# Fitting a helical minibinder to an Ig-like domain

A greasy protein surface poses a problem of fit: nonpolar side chains gain by escaping water, but only if they can meet without crowding or burying a charge. This site, on a bacterial Ig-like domain-containing protein from Thermoplasmata, mixes nonpolar strand residues with loops and lysines. The binder is a 74-residue helical protein.

Target sequence: MIGIDDLPPSVKIISPKNGIYVKGKRIFPATMPIIIGDVTVEAEAKDNDTHITSVAFYFDEKFMKNDSMPPYTWLMNVNETGMHEIKVIAYDVATNSAIDMKKILIISAKK

Starting binder: MSAEEELERLEREAAELASTEVMMSLNEEEKRKLIDIGKRYYDAIDKGMPVEVFIRYIKELLDLLREVRRRLEQ

The two are predicted to dock like this:
């Protein structure tokens, strides 16, 4: 195998970015993602030599969604005010994996 | 200092004021104000408004965040 067994895929959470999101739109600057309402979480995953099989989305270590087709997205509508962590795991056809994580702040709009 | 430089500076200040403590402490009226400012800011982007409009909206955001911080210190 030409480097596939030794090379994990890459994955990155590309949304949400640092900033305040209101109704899914990033509108104000911030030093971390601050989410008021819903947001679509998006991951970018790629592998030079093989296909990405899927991307799994986790919220505070709890499995939320598996997406097998790009764009890899998860509509997050969690209503739990506080600091939370999004994790994504990308898998390739050679069963290698890669992880990315991002801390976010959620502010419940229905308090 | 140019208007663009002023906007960037105000944006940095707003980002620093939007701490976890301040944001978690928003009451319902303060949340509504924040959402309203956000809607007007986004609408201004869509309309291609000049930089001075964004400076005004960032200043409104700063005033709101400072008010929240003052309330927390009582």
């Amino acid at each position: 195998m030409i480097g596939i067994d030794d090379l994990p895929p890459s994955v990155k959470i590309i949304s949400p970015k640092n900033g305040i999101y209101v109704k899914g739109k990033r509108i104000f600057p911030a030093t971390m993602p601050i989410i008021i309402g819903d947001v679509t979480v998006e991951a970018e995953a790629k592998d030079n030599d093989t296909h990405i099989t899927s991307v799994a989305f986790y919220f505070d270590e709890k499995f939320m969604k598996n997406d097998s087709m790009p764009p890899y997205t998860w509509l997050m509508n969690v209503n739990e005010t506080g600091m939370h962590e999004i994790k994504v795991i990308a898998y390739d056809v050679a069963t290698n994996s890669a992880i990315d994580m991002k801390k976010i702040l959620i502010i419940s709009a229905k308090k | 200092m140019s208007a663009e430089e002023e906007l960037e500076r105000l944006e940095r200040e707003a980002a620093e004021l939007a701490s976890t403590e301040v944001m978690m402490s928003l009451n319902e009226e303060e949340k509504r104000k924040l959402i309203d400012i956000g809607k007007r800011y986004y609408d201004a982007i869509d309309k291609g408004m000049p930089v001075e409009v964004f400076i005004r909206y960032i200043k409104e955001l700063l005033d709101l965040l400072r008010e929240v911080r003052r309330r927390l210190e009582q």

All structures and binding outcomes here are predictions from a modeled interface, not measurements. Each variant is built on and compared with the current lead, initially the starting binder. Residues belong to the binder unless assigned to the target.

## The nonpolar strands and the P29 loop

M23 packs against target I34, L105 and I107, and L61 against target F28. What does M23K+L61V do?

Result: Computed binding goes down sharply, and no reliable pose emerges. Lysine puts a charge on a nonpolar patch and valine shortens a packing side chain; either could be responsible.

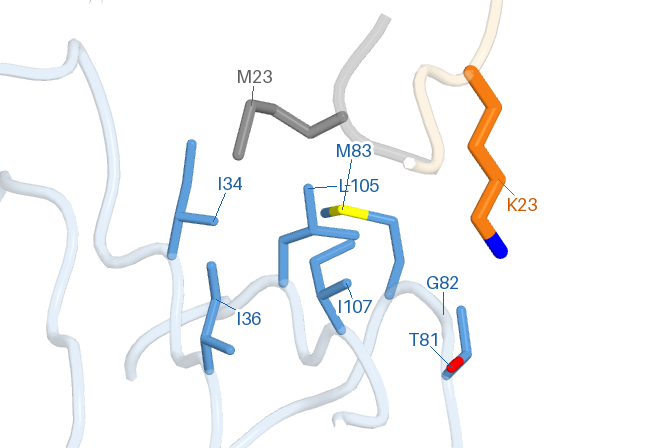
M23K laid onto the earlier design's pose near target I34, L105 and I107, with the old side chain gray, the new one orange and target residues blue. The close-ups each come from a single predicted structure, whose polar contacts are dashed; some don't hold up in repeat predictions, and the text doesn't count them.

E11 rests on target P29, and L34 on target I36. How does E11D+L34P fare?

Result: The variant is a poorer predicted binder, with uncertain placement. Proline lacks the backbone NH that a helix uses for hydrogen bonding, so it may distort helix 3.

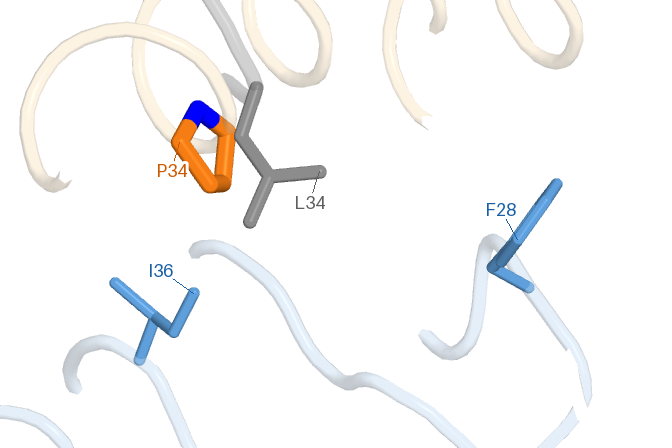
L34P beside target F28 and I36.

M23Y+I58F puts aromatic rings where M23 meets target I34, L105 and I107 and where I58 meets target F28. What follows?

Result: The predicted effect is negative, and the model cannot settle on a pose. Rigid rings may fit these spaces less easily than the original aliphatic chains.

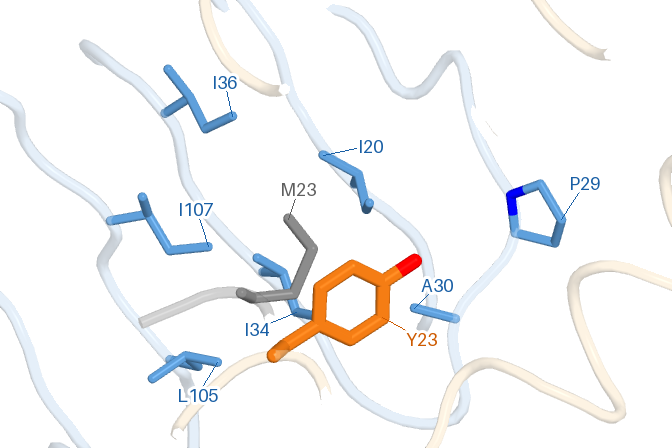
M23Y among target I20, I34, L105 and I107.

E11 touches target P29, while A15 touches target P29 and A30. What happens with E11F+A15V?

Result: The pair is computed to be unfavorable, and its docking is unclear. Both substitutions add nonpolar bulk, which may crowd helix 1 against the target loop.

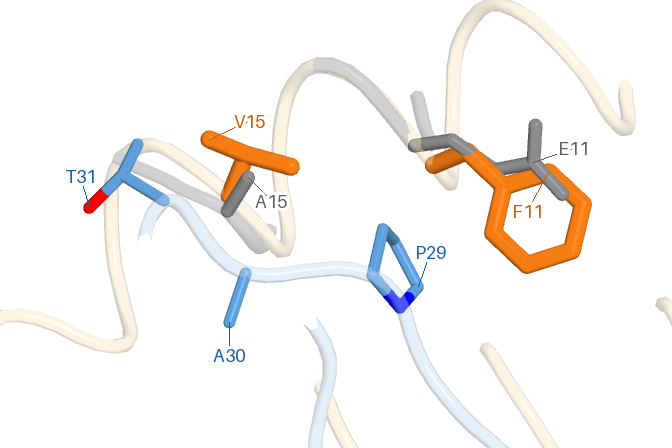
A15V and E11F beside target P29, A30 and T31.

E11D+A18N alters the contact with target P29 and a loop alanine that only grazes target I20 and I34. Which way does the prediction move?

Result: Computed binding goes down, without a dependable pose. Asparagine may be too polar for its neighbors, although E11D has now appeared in two losing variants and could contribute.

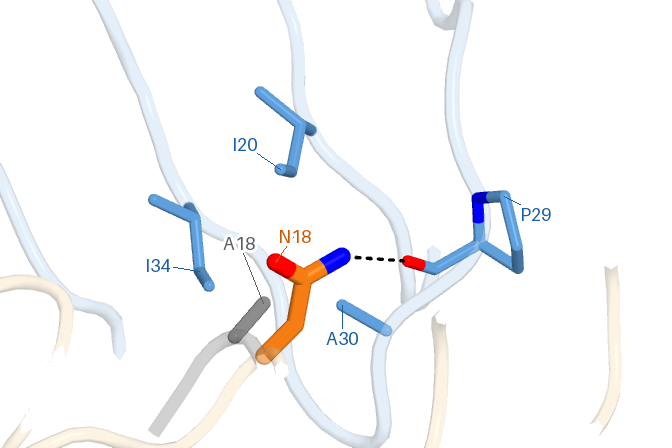
A18N near target I20, P29, A30 and I34.

## Helix 3 and its neighbors

K39 lies against target K23, and L61 against target F28. What is the effect of K39R+L61R?

Result: This is a poorer predicted binder. R39 only brushes target K23, and although R61 still meets target F28, I58 loses that contact. A charged group may disturb the packing around the ring.

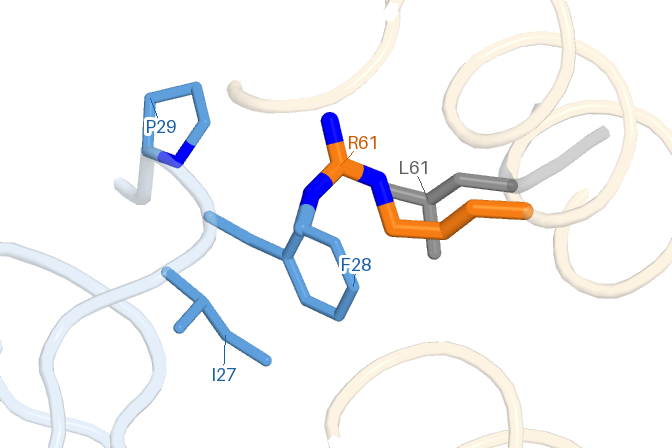
L61R beside target I27, F28 and P29.

E4 has no lasting target contact, and Y42 packs on target K25. How does E4R+Y42R compare?

Result: Computed binding is essentially unchanged, so the current lead stays. R4 remains off the interface, and R42 still meets target K25. Arginine's long chain can apparently stand in for the ring despite the nearby positive charge.

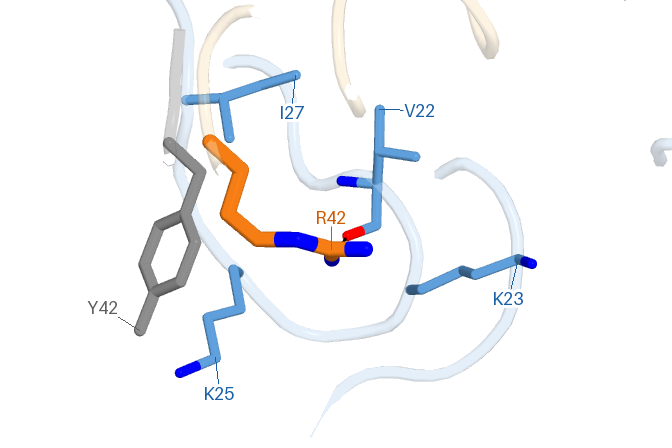
Y42R near target K23, K25 and I27.

A15 sits against target P29 and A30, and L34 against target I36. What comes of A15D+L34W?

Result: The predicted effect is strongly negative, leaving no trustworthy pose. Aspartate could be costly to bury against the loop, and tryptophan could be too large for its space.

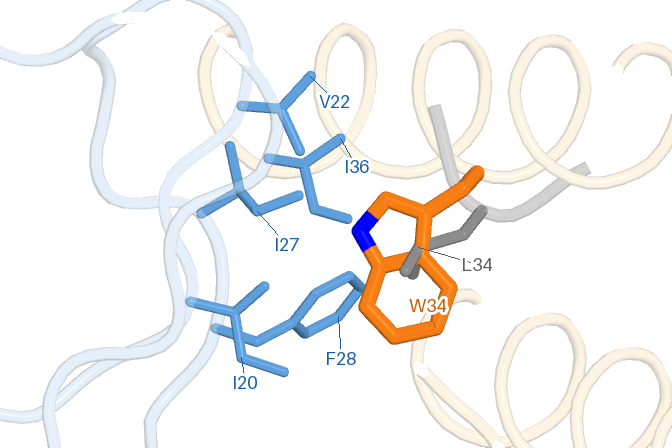
L34W among target I20, F28 and I36.

K31 contacts target I107, and Y42 contacts target K25. What does K31M+Y42E do?

Result: Computed binding goes down, and the binder's position becomes uncertain. Methionine beside isoleucine and glutamate beside lysine both look reasonable, so the contacts offer no clear explanation.

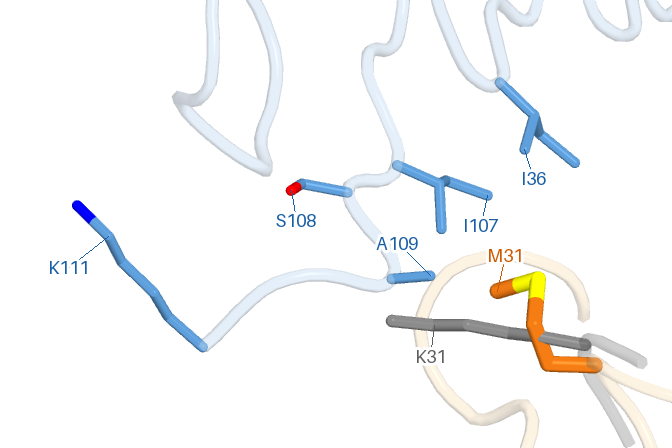
K31M near target I36, I107 and A109.

E11K+K31L reverses the charge next to target P29 and replaces the lysine on target I107. How does it fare?

Result: The variant is a better predicted binder and becomes the current lead, carrying both substitutions forward. K11 keeps the contact with target P29, while L31 packs against target I36, I107 and A109. This broader nonpolar contact is a plausible cause, though neither substitution is tested alone.

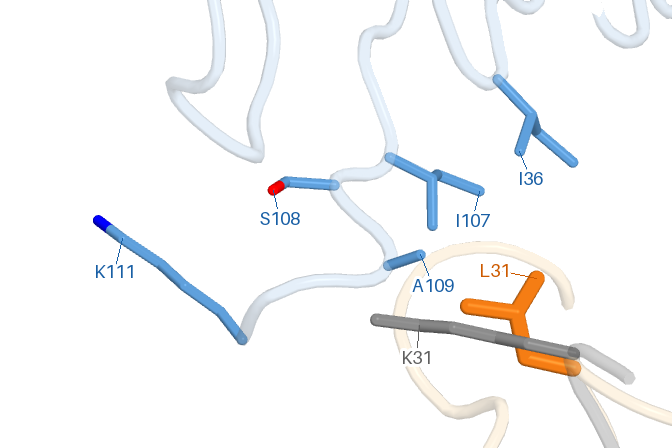
K31L near target I36, I107 and A109.

## The patch around target I20 and F28

In the current lead, M23 packs on target I20 and I34, while L34 lightly touches target I20, F28 and I36. What happens with M23V+L34K?

Result: Computed binding goes down steeply, and no convincing pose is found. Valine may fall short of methionine's reach, and lysine brings charge into greasy surroundings.

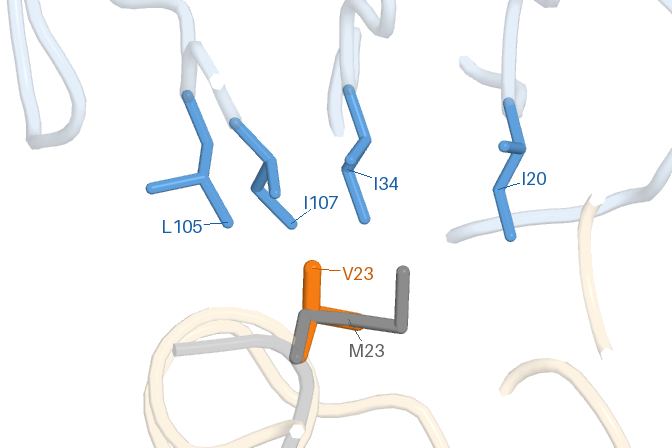
M23V laid onto the earlier design's pose near target I20, I34, L105 and I107.

L34M+L61V changes that same lightly touching leucine and the one packed on target F28. What is the outcome?

Result: The pair is computed to be highly unfavorable. M34 merely skims target I36, and V61 still meets target F28. These small contact changes hardly explain the drop; both leucines may also support the binder's own helical packing.

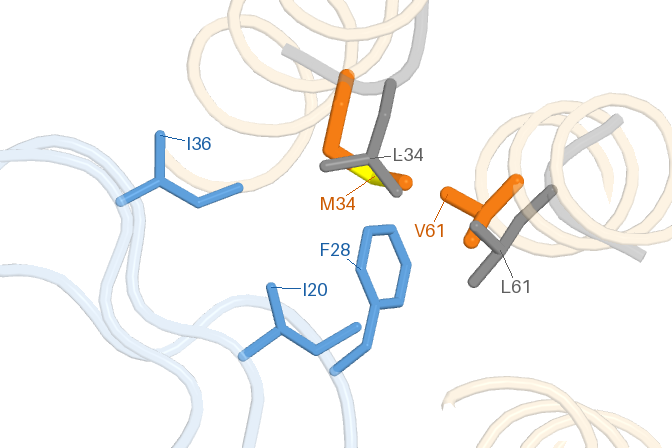
L34M and L61V around target I20, F28 and I36.

## The edge at target K25

I35 packs on target V22 and I36. Y42 now hydrogen-bonds to target K25 and lies against target K25 and I27. What does I35S+Y42F do?

Result: It is a much poorer predicted binder, with no well-defined pose. Serine gives up nonpolar surface, and phenylalanine lacks tyrosine's hydrogen-bonding hydroxyl. Either loss could matter.

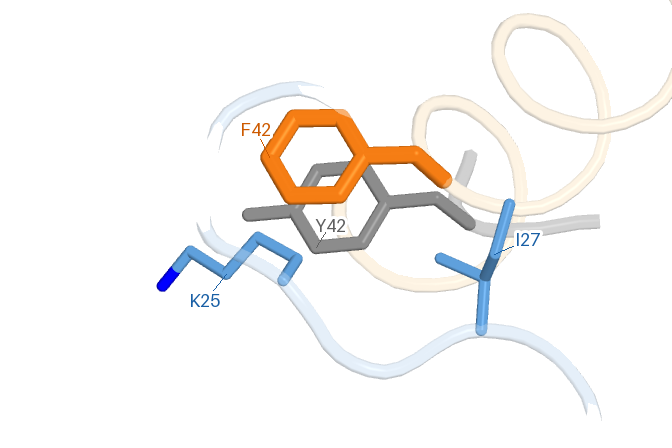
Y42F beside target K25 and I27.

A15N+Y42F pairs the same change at target K25 with a replacement for the alanine on target P29 and A30. How does it compare?

Result: The predicted effect is again strongly negative, and the pose is unreliable. Y42F is common to both losses, suggesting that a wholly nonpolar ring suits this edge poorly, but each partner substitution could also do harm.

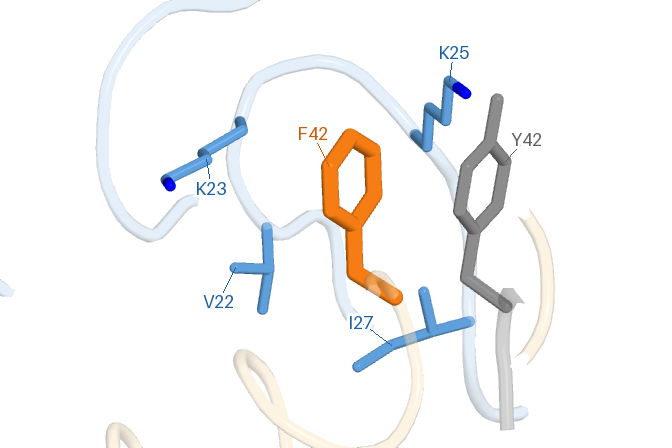
Y42F near target V22, K23, K25 and I27.

T20 packs on target M83 and L105, and Y42 holds its contacts with target K25 and I27. What follows from T20P+Y42R?

Result: Computed binding goes up, and both substitutions enter the current lead. P20 keeps target M83 but not L105; R42 packs on target K25 and I27 without the hydrogen bond, which is therefore not essential. Proline may steady the start of helix 2. The earlier neutral variant containing Y42R hints that T20P helps, but its background and partner differ.

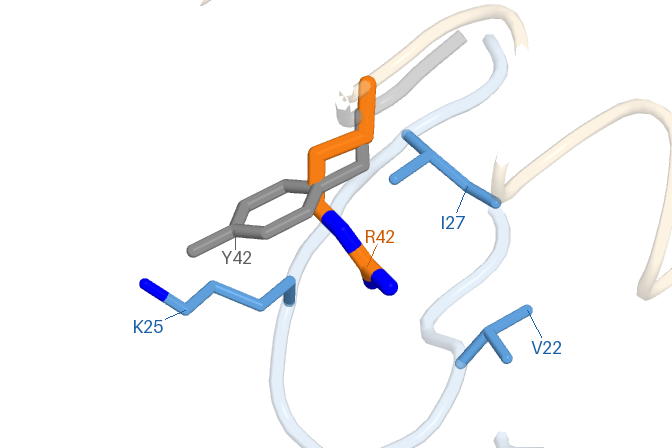
Y42R near target V22, K25 and I27.

## Around target P29 and F28

A15 contacts target P29 and A30, and L61 contacts target F28. What is the effect of A15R+L61M?

Result: The pair is computed to be unfavorable. R15 additionally reaches target T31, and M61 stays on target F28, but Y41 loses its contact with that ring. The larger or more flexible chains may shift the surrounding packing.

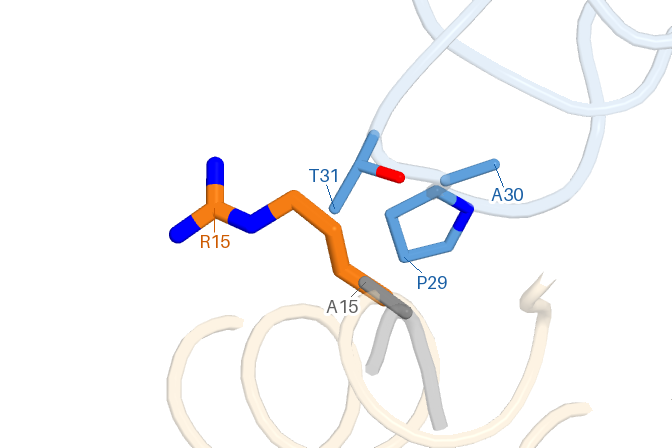
A15R beside target P29, A30 and T31.

M23 now meets target I20, I34 and I107, and Y41 meets target F28. How does M23L+Y41W fare?

Result: This variant is a far poorer predicted binder. L23 packs on target I34, L105 and I107, and W41 on target F28, but I58 parts from that ring. Tryptophan may crowd it out, or branched leaucine may fit less well than methionine.

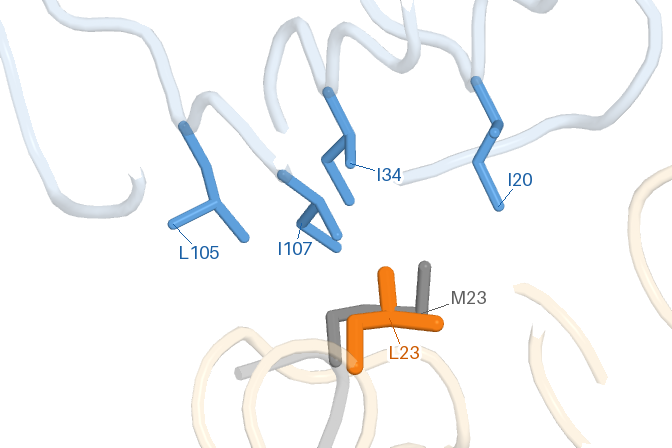
M23L among target I20, I34, L105 and I107.

I37 packs on target F28, while L62 has no persistent target contact. What does I37E+L62I do?

Result: The predicted effect is positive, and both substitutions are kept. E37 only grazes target F28, I62 stays off the target, and P20 gains a contact with target M32. A subtle repositioning may be involved, but the contacts do not clearly explain the gain.

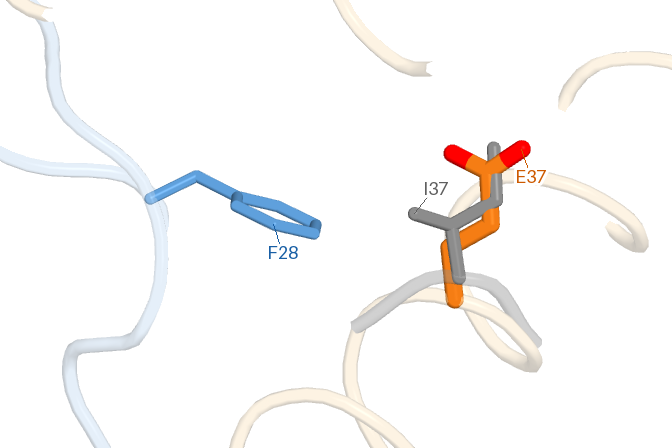
I37E beside target F28.

## What this target favors

The best design overall carries E11K+T20P+K31L+I37E+Y42R+L62I. It is a far better predicted binder than the start, with a confidently modeled interface.

Final binder: MSAEEELERLKREAAELASPEVMMSLNEEELRKLIDEGKRYRDAIDKGMPVEVFIRYIKELIDLLREVRRRLEQ

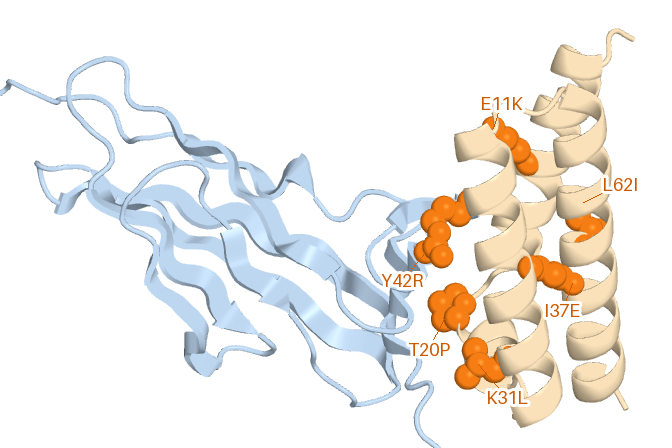
The whole final complex, with the target pale blue, the binder pale orange and side chains that differ from the start as orange spheres.

The predictions favor closely fitted nonpolar side chains over the target's strands. M23 covers target I20, I34 and L105; M24 meets target G82 and L105; L31 spans target I36, I107 and A109; and I35 meets target V22 and I36. L34, Y41, I58 and L61 surround target F28. Every variant that alters M23, L34 or L61 lowers computed binding, even when the replacements are conservative.

At the target's loops, the predictions favor a small A15 against target P29 and A30, and accommodate P20 against target M32 and M83. Charge is accepted at the margins, with K11 by target P29, E37 near target F28 and R42 along target K25, although K39 remains close to the like charge of target K23.

The computed results argue against charge at positions 23, 34 and 61, larger residues at 15, proline within helix 3, bigger rings at 41 or 58, and phenylalanine or glutamate at 42. Because all substitutions come in pairs, these preferences are inferences rather than isolated effects.